Interviewer: A glutamate juts from a helix beside a hydrophobic patch on our target, an acyl carrier protein from Bacillus.

The target sequence is: MEIRNLSVNNLIEDITKMVVETLNLAEAPQHTEDLKTLGMDSLNTVSLIIKLEGCFNFEFDDHELHPKNFSTILNIIQLVENKISPK

The starting nanobody, numbered sequentially rather than by an antibody scheme, is: QVQLVESGGGLVQAGGSLRLSCTASGYVFEYDAMAWYRQAPGKERELVAAITSDGSTNYADSVKGRFTISRDNTKNTVSLQMDSLKPEDTAVYYCNAAVILRLVPVVYEFWGQGTQVTVSS

Modelled complex:
């Protein structure tokens, strides 16, 4: 079975779009930009987590939910990739 | 913002030692690879040594046995111990760090500003 699917093939695009929507941004930020300066807070981090879990069909472990892990789009890409990569 | 900050360069006599250090600051969960490159005047930048997150290392033939790369993943720090230095080791040394995605063909690569190493005879 081919392991690629549309969600995996669009990993970066989908995560970026979810961040833009969650923070109501006018344009996509640089992937290393600090999302707290763009309005990331506890409430919208929870919203983003729910979107990510739904889109990629997984659940984060409690230790993965530390706020520092959602500081940039690149952080979020790394977390999601680690969760959905074949072992 | 991701920033790589090198330290430890300088002037040293042939046969001497230097230890370069580089800390990658900014919000990255873990770098998959960290490396040192060097560029001498009039030459192309070349890989000196690389180390992956699992500790695997790779060295240029010209430095094997003299240089040792190491990393501290908890601090995102890579170091290069340079022993038995020769005048031909004179160059600007650049720290490099990479996030290498597995599911899509994308690499995020970050470079330091470089630190000068000068080895006098």
């Amino acid at each position: 079975m081919e392991i690629r699917n549309l969600s995996v093939n669009n990993l970066i695009e989908d995560i970026t779009k979810m961040v833009v929507e969650t923070l109501n941004l006018a344009e996509a930020p640089q992937h290393t930009e600090d999302l707290k300066t763009l309005g990331m807070d506890s409430l919208n981090t929870v919203s983003l987590i729910i979107k990510l879990e739904g889109c990629f069909n997984f659940e984060f472990d409690d230790h993965e939910l530390h706020p520092k892990n959602f500081s940039t789009i690149l952080n979020i890409i790394q977390l999601v990739e680690n969760k959905i990569s074949p072992k | 913002q991701v920033q790589l900050v090198e330290s430890g360069g300088g002037l040293v006599q042939a046969g001497g030692s230097l230890r370069l250090s580089c800390t990658a600051s900014g919000y990255v969960f873990e770098y998959d690879a960290m490396a040192w490159y060097r560029q001498a005047p009039g030459k192309e930048r070349e890989l000196v040594a690389a180390i992956t997150s699992d500790g695997s290392t790779n060295y240029a033939d010209s430095v094997k046995g003299r240089f040792t790369i190491s990393r501290d993943n908890t601090k995102n720090t890579v170091s290069l111990q340079m022993d038995s230095l020769k005048p031909e080791d004179t160059a600007v040394y650049y720290c490099n760090a990479a996030v290498i995605l597995r599911l899509v063909p994308v690499v995020y690569e970050f470079w330091g500003q470089g630190t000068q190493v000068t080895v006098s005879s």

How do they meet?

Designer: That glutamate, Glu81, hydrogen-bonds to the backbone of the nanobody's CDR3 loop, which also covers the target's Ile12 and Leu74. CDR1 lies alongside, reaching the target's Gln78. All structures and outcomes here come from models, without experimental testing. Each candidate is compared with the template, the best design so far.

Interviewer: What happens with glutamine in place of Leu103 and leucine in place of Tyr108?

Designer: Computed binding drops sharply. In CDR3, Leu103 rests against the target's Val8, Glu81, Ile84 and Ser85, while Tyr108 hydrogen-bonds to its His31 and covers Leu74. The candidate has no reliable pose, and either substitution could be responsible.

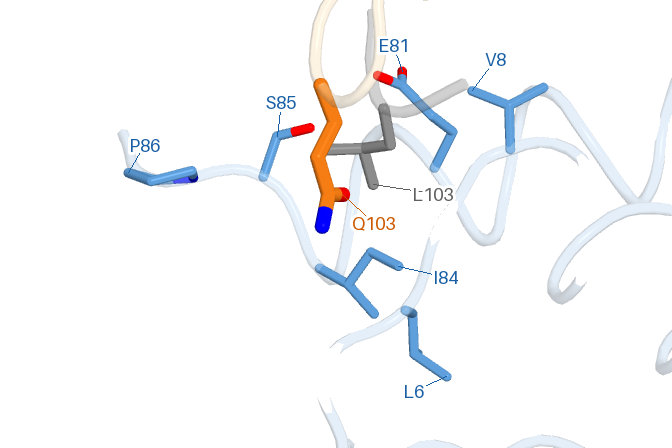
Glutamine in place of Leu103 near the target's Val8, Glu81 and Ile84, with the old side chain gray, the new orange and target residues blue. The close-ups each come from a single predicted structure, whose polar contacts are dashed; the text counts only contacts that most of the models share.

Interviewer: And valine in place of Tyr108, with leucine in place of Phe110?

Designer: That is a far poorer predicted binder. Both original rings lie against the target's Leu74, and Phe110 also meets its Thr32. Smaller side chains may leave that surface uncovered, though the model cannot place this candidate convincingly.

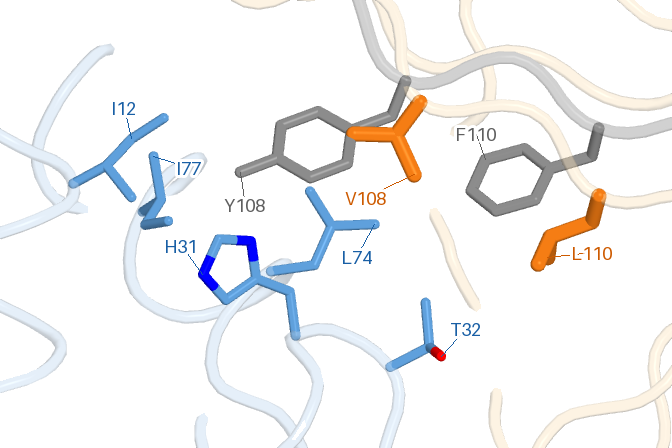
Valine in place of Tyr108 and leucine in place of Phe110, by the target's His31, Thr32 and Leu74.

Interviewer: Alanine in place of Val28?

Designer: Computed binding is essentially unchanged, so the template stays. Either side chain at this CDR1 position only grazes the target's Asn75, leaving little to lose.

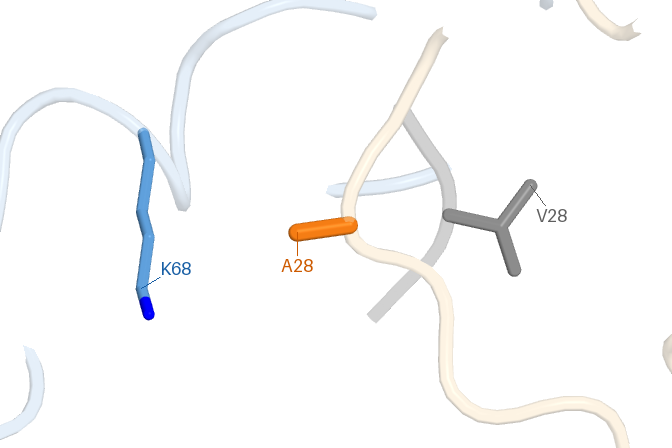
Alanine in place of Val28 near the target's Lys68, with the old binder overlaid on the new pose.

Interviewer: Asparagine in place of Leu101?

Designer: This is expected to reduce affinity greatly. Leu101, in CDR3, nestles against the target's Ile12, Ile77 and Glu81. No dependable pose emerges with asparagine, whose polar amide probably suits the isoleucines poorly.

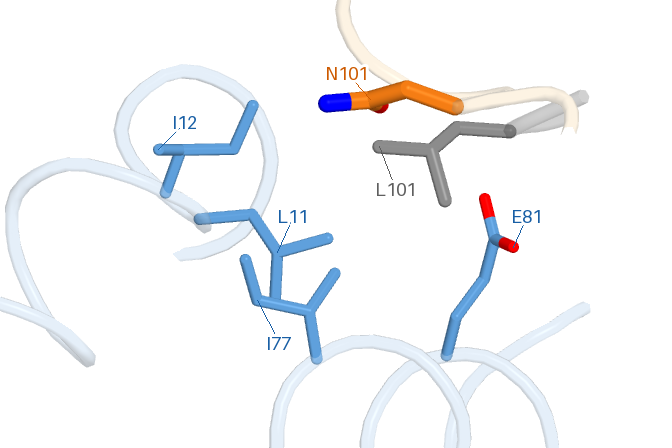
Asparagine in place of Leu101, overlaid on the template's pose by the target's Ile12, Ile77 and Glu81.

Interviewer: What about leucine in place of Phe110 by itself?

Designer: It is predicted to bind more weakly. Leucine gives up the target's Leu74 and only brushes Thr32, while the nanobody's Tyr27 loses the target's Thr72. Being hydrophobic seems insufficient without the ring's reach.

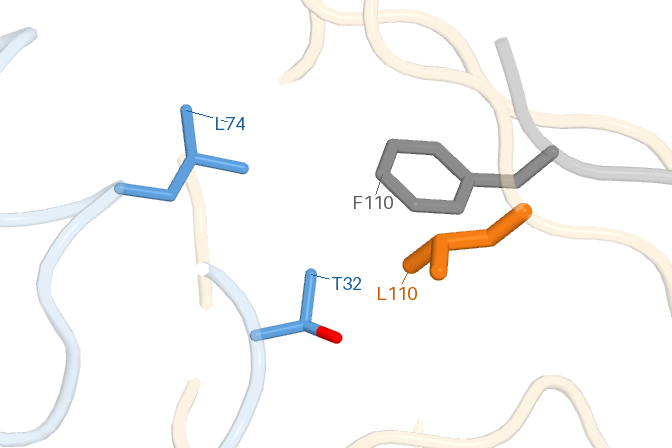
Leucine in place of Phe110, beside the target's Thr32 and Leu74.

Interviewer: Phenylalanine in place of Arg102?

Designer: Computed binding goes down steeply. Arg102, in CDR3, hydrogen-bonds to the target's Asn82 and Ser85, and through its backbone to Glu81. Phenylalanine has neither the charge nor the side-chain donors, which may explain why it finds no credible pose.

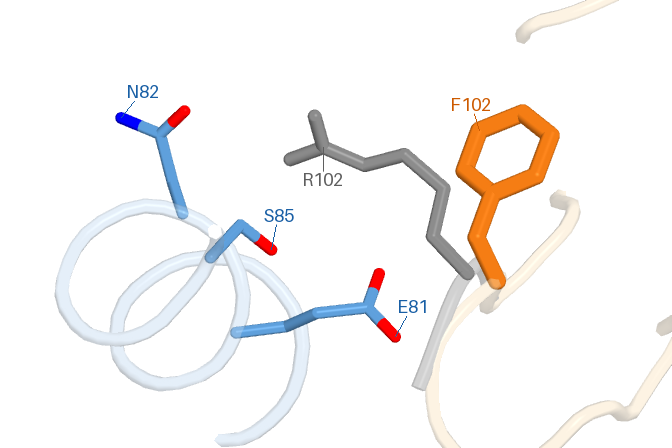
Phenylalanine in place of Arg102, by the target's Glu81, Asn82 and Ser85.

Interviewer: Leucine in place of Phe29, together with aspartate in place of Ser53?

Designer: The pair is expected to enhance affinity, and both enter the template. In CDR1, Phe29 only skims the target's Asn75 and Gln78, whereas leucine settles against Gln78 and Leu79, with a backbone hydrogen bond to Gln78. In CDR2, Ser53 has no lasting contact, but aspartate forms a salt bridge with the target's Lys87, as the nanobody's Glu30 and Asp32 now do. Arg102 also gains a hydrogen bond to the target's Glu81 backbone. Closer packing and charge pairing could both contribute.

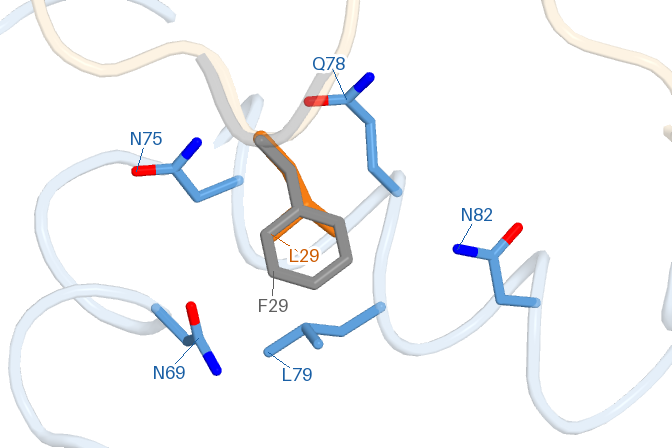
Leucine in place of Phe29, near the target's Asn75, Gln78 and Leu79.

Interviewer: Arginine in place of Tyr27 and alanine in place of Leu103?

Designer: This candidate is a poorer predicted binder. In CDR1, arginine gains a salt bridge with the target's Asp34 but loses tyrosine's packing against Ser71 and Thr72. Alanine keeps Glu81 but relinquishes the target's Val8, Leu11, Ile84 and Ser85, and Arg102 loses its new hydrogen bond. Reduced hydrophobic coverage is a plausible cause, though the substitutions cannot be separated.

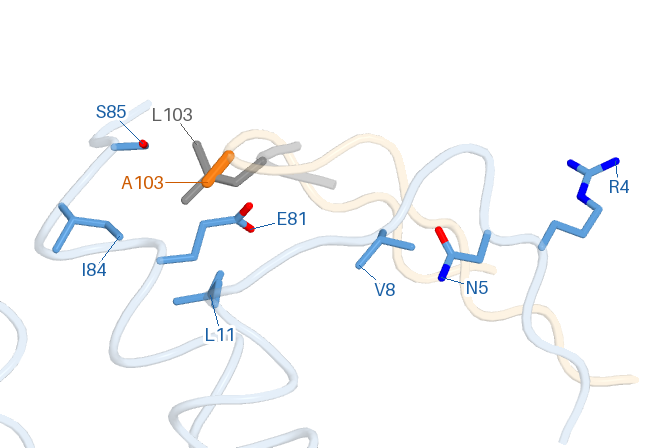
Alanine in place of Leu103, by the target's Val8, Leu11, Glu81 and Ile84.

Interviewer: Tyrosine in place of Thr52, with threonine in place of Val107?

Designer: Computed binding goes up, and both are carried forward. Neither the CDR2 position nor the CDR3 position touches the target consistently, before or after, so the contacts leave this gain unexplained.

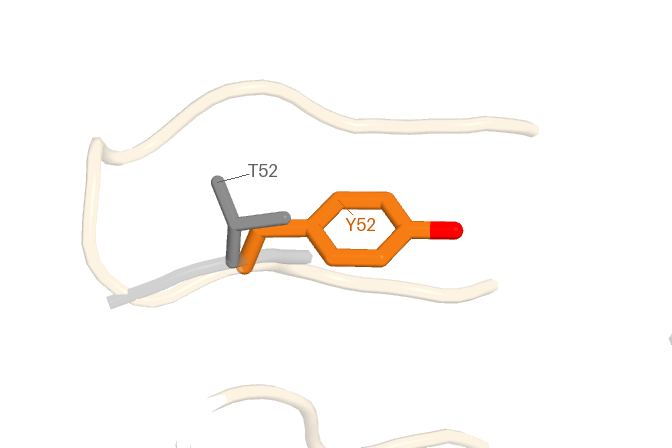
Tyrosine in place of Thr52, with no target residue close enough to draw.

Interviewer: Threonine in place of Leu101 and glutamine in place of Leu103?

Designer: Predicted binding is much weaker. The leucines cover the target's Leu11, Ile12, Ile77 and Ile84 between them. Polar replacements presumably match that surface badly, but there is no trustworthy pose to inspect.

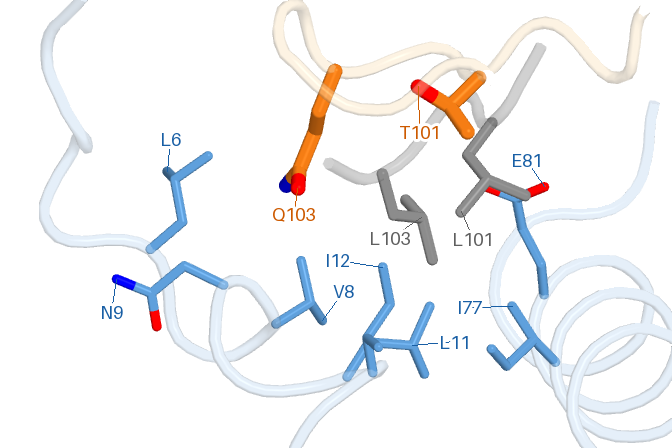
Threonine in place of Leu101 and glutamine in place of Leu103, overlaid on the template's pose near the target's Leu11, Ile12 and Ile77.

Interviewer: Glutamine in place of Asp32?

Designer: That makes a better predicted binder, which becomes the template. This CDR1 position gives up its salt bridge with the target's Lys87 and merely grazes Gln78. Meanwhile, the nanobody's Tyr27 moves from the target's Asp34 and Ser71 to Lys68 and Asn75, and hydrogen-bonds to Asn69. The benefit may come from CDR1 settling differently.

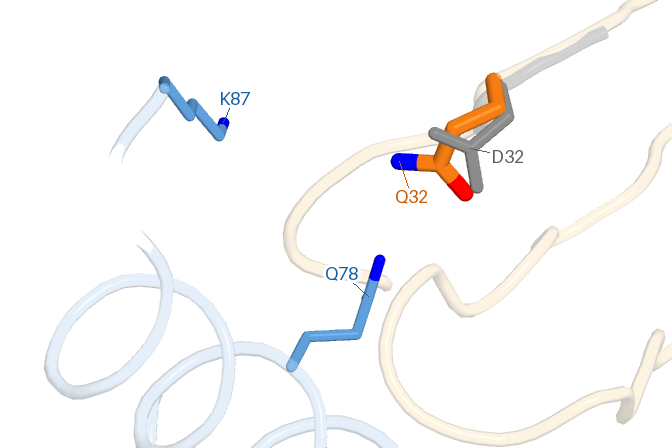
Glutamine in place of Asp32, near the target's Gln78 and Lys87.

Interviewer: Glutamate in place of Leu101, plus leucine in place of Val104?

Designer: Computed binding falls a long way. Both original CDR3 residues touch the target's Ile12, and the candidate's placement is uncertain. A negative charge beside the isoleucines and Glu81 is probably costly, though the bulkier leucine might also interfere.

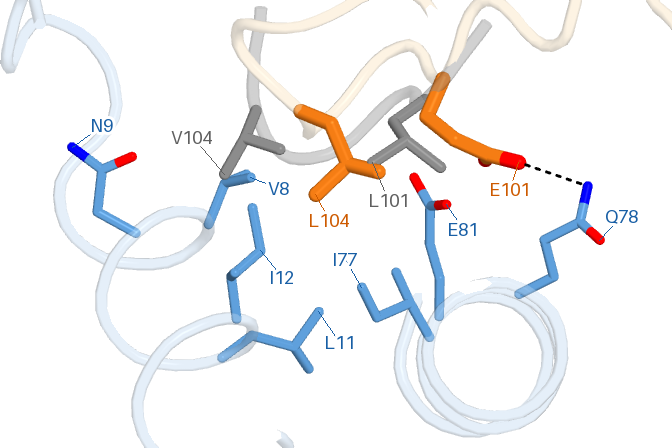
Glutamate in place of Leu101 and leucine in place of Val104, around the target's Ile12, Ile77 and Glu81.

Interviewer: Arginine in place of Leu103?

Designer: The candidate is predicted to bind more weakly. Arginine keeps the backbone hydrogen bond to the target's Glu81 and adds a bond to Ser85, but abandons Leu11 and Ile84. The nanobody's Phe110 also slips off the target's Leu74. The polar gain apparently fails to repay the lost packing.

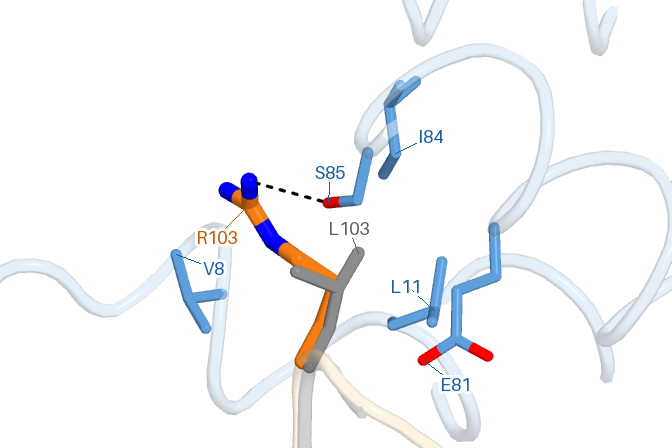
Arginine in place of Leu103, by the target's Leu11, Glu81, Ile84 and Ser85.

Interviewer: Lysine in place of Leu101, and phenylalanine in place of Val106?

Designer: Expected affinity is greatly reduced. Leu101 and its CDR3 neighbor Val106 both contact the target's Ile12, and the candidate has no well-defined pose. Lysine could in principle pair with Glu81, but it brings charge to the isoleucines, while phenylalanine may crowd them.

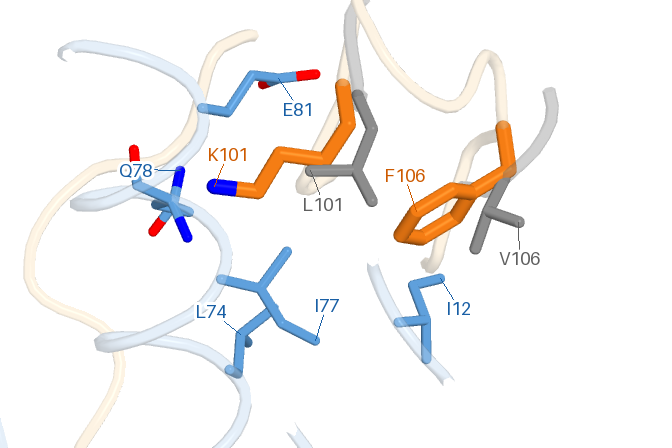
Lysine in place of Leu101 and phenylalanine in place of Val106, overlaid on the template's pose near the target's Ile12, Ile77 and Glu81.

Interviewer: Aspartate in place of Tyr108?

Designer: It is a much poorer predicted binder. Aspartate still hydrogen-bonds to the target's His31 but misses Leu74. The nanobody's Phe110 loses Leu74 too, and its Leu101 and Val106 lose Ile12. This suggests that the ring helps seat the whole loop, which the hydrogen bond alone cannot do.

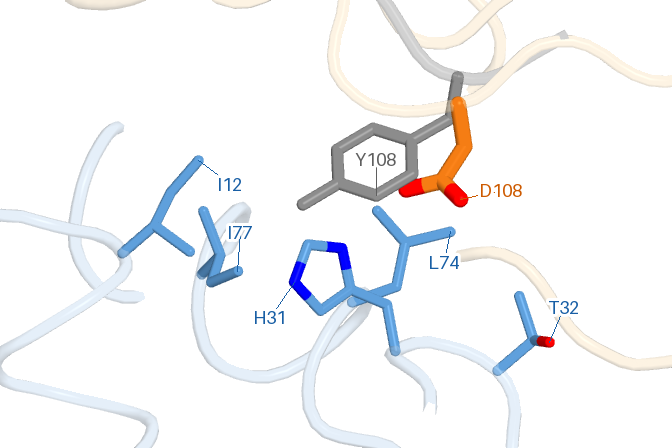
Aspartate in place of Tyr108, near the target's Ile12, His31 and Leu74.

Interviewer: And asparagine in place of Leu101 on the current template?

Designer: Computed binding again goes down sharply. Here asparagine hydrogen-bonds to the target's Glu81 but lacks leucine's packing against Ile12 and Ile77. Arg102 loses a salt bridge with Glu81, and Phe110 leaves the target's Leu74. Every polar or charged replacement here fits the inference that this position needs a hydrophobic anchor.

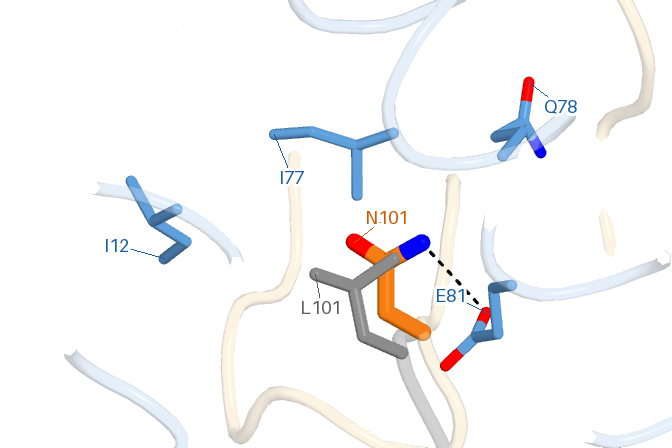
Asparagine in place of Leu101, by the target's Ile12, Ile77 and Glu81.

Interviewer: Which design comes out best overall?

Designer: The template carrying Leu29, Gln32, Tyr52, Asp53 and Thr107. It is predicted to bind far more tightly than the starting nanobody, with a confidently modelled interface.

Its sequence is: QVQLVESGGGLVQAGGSLRLSCTASGYVLEYQAMAWYRQAPGKERELVAAIYDDGSTNYADSVKGRFTISRDNTKNTVSLQMDSLKPEDTAVYYCNAAVILRLVPVTYEFWGQGTQVTVSS

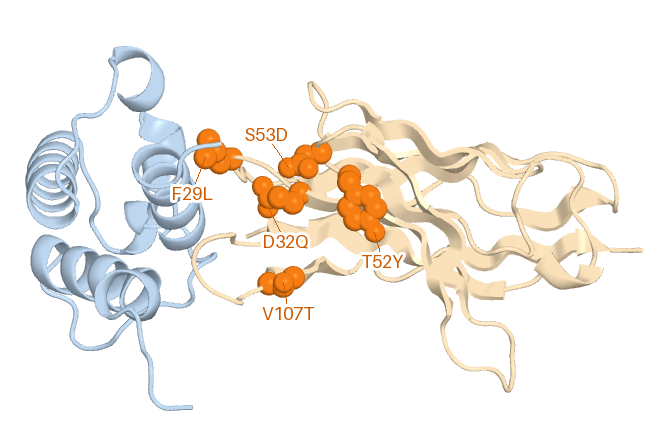
The final complex, with the target pale blue, the nanobody pale orange and side chains that differ from the start as orange spheres.

Interviewer: So what does this target want from a binder?

Designer: The predictions favor a largely hydrophobic CDR3. That means leucine at 101 against the target's Ile12 and Ile77, leucine at 103 against its Leu11 and Ile84, and aromatic rings at 108 and 110 over its Leu74. Between the leucines, arginine at 102 supplies charge and hydrogen bonds to the target's Glu81.

In CDR1, the favored arrangement has Leu29 against the target's Gln78 and Leu79, Glu30 paired with its Lys87, and neutral glutamine at 32. The models disfavor polar or charged side chains at 101 and 103, smaller ones at 108 and 110, and trading the nanobody's hydrophobic packing for an extra hydrogen bond.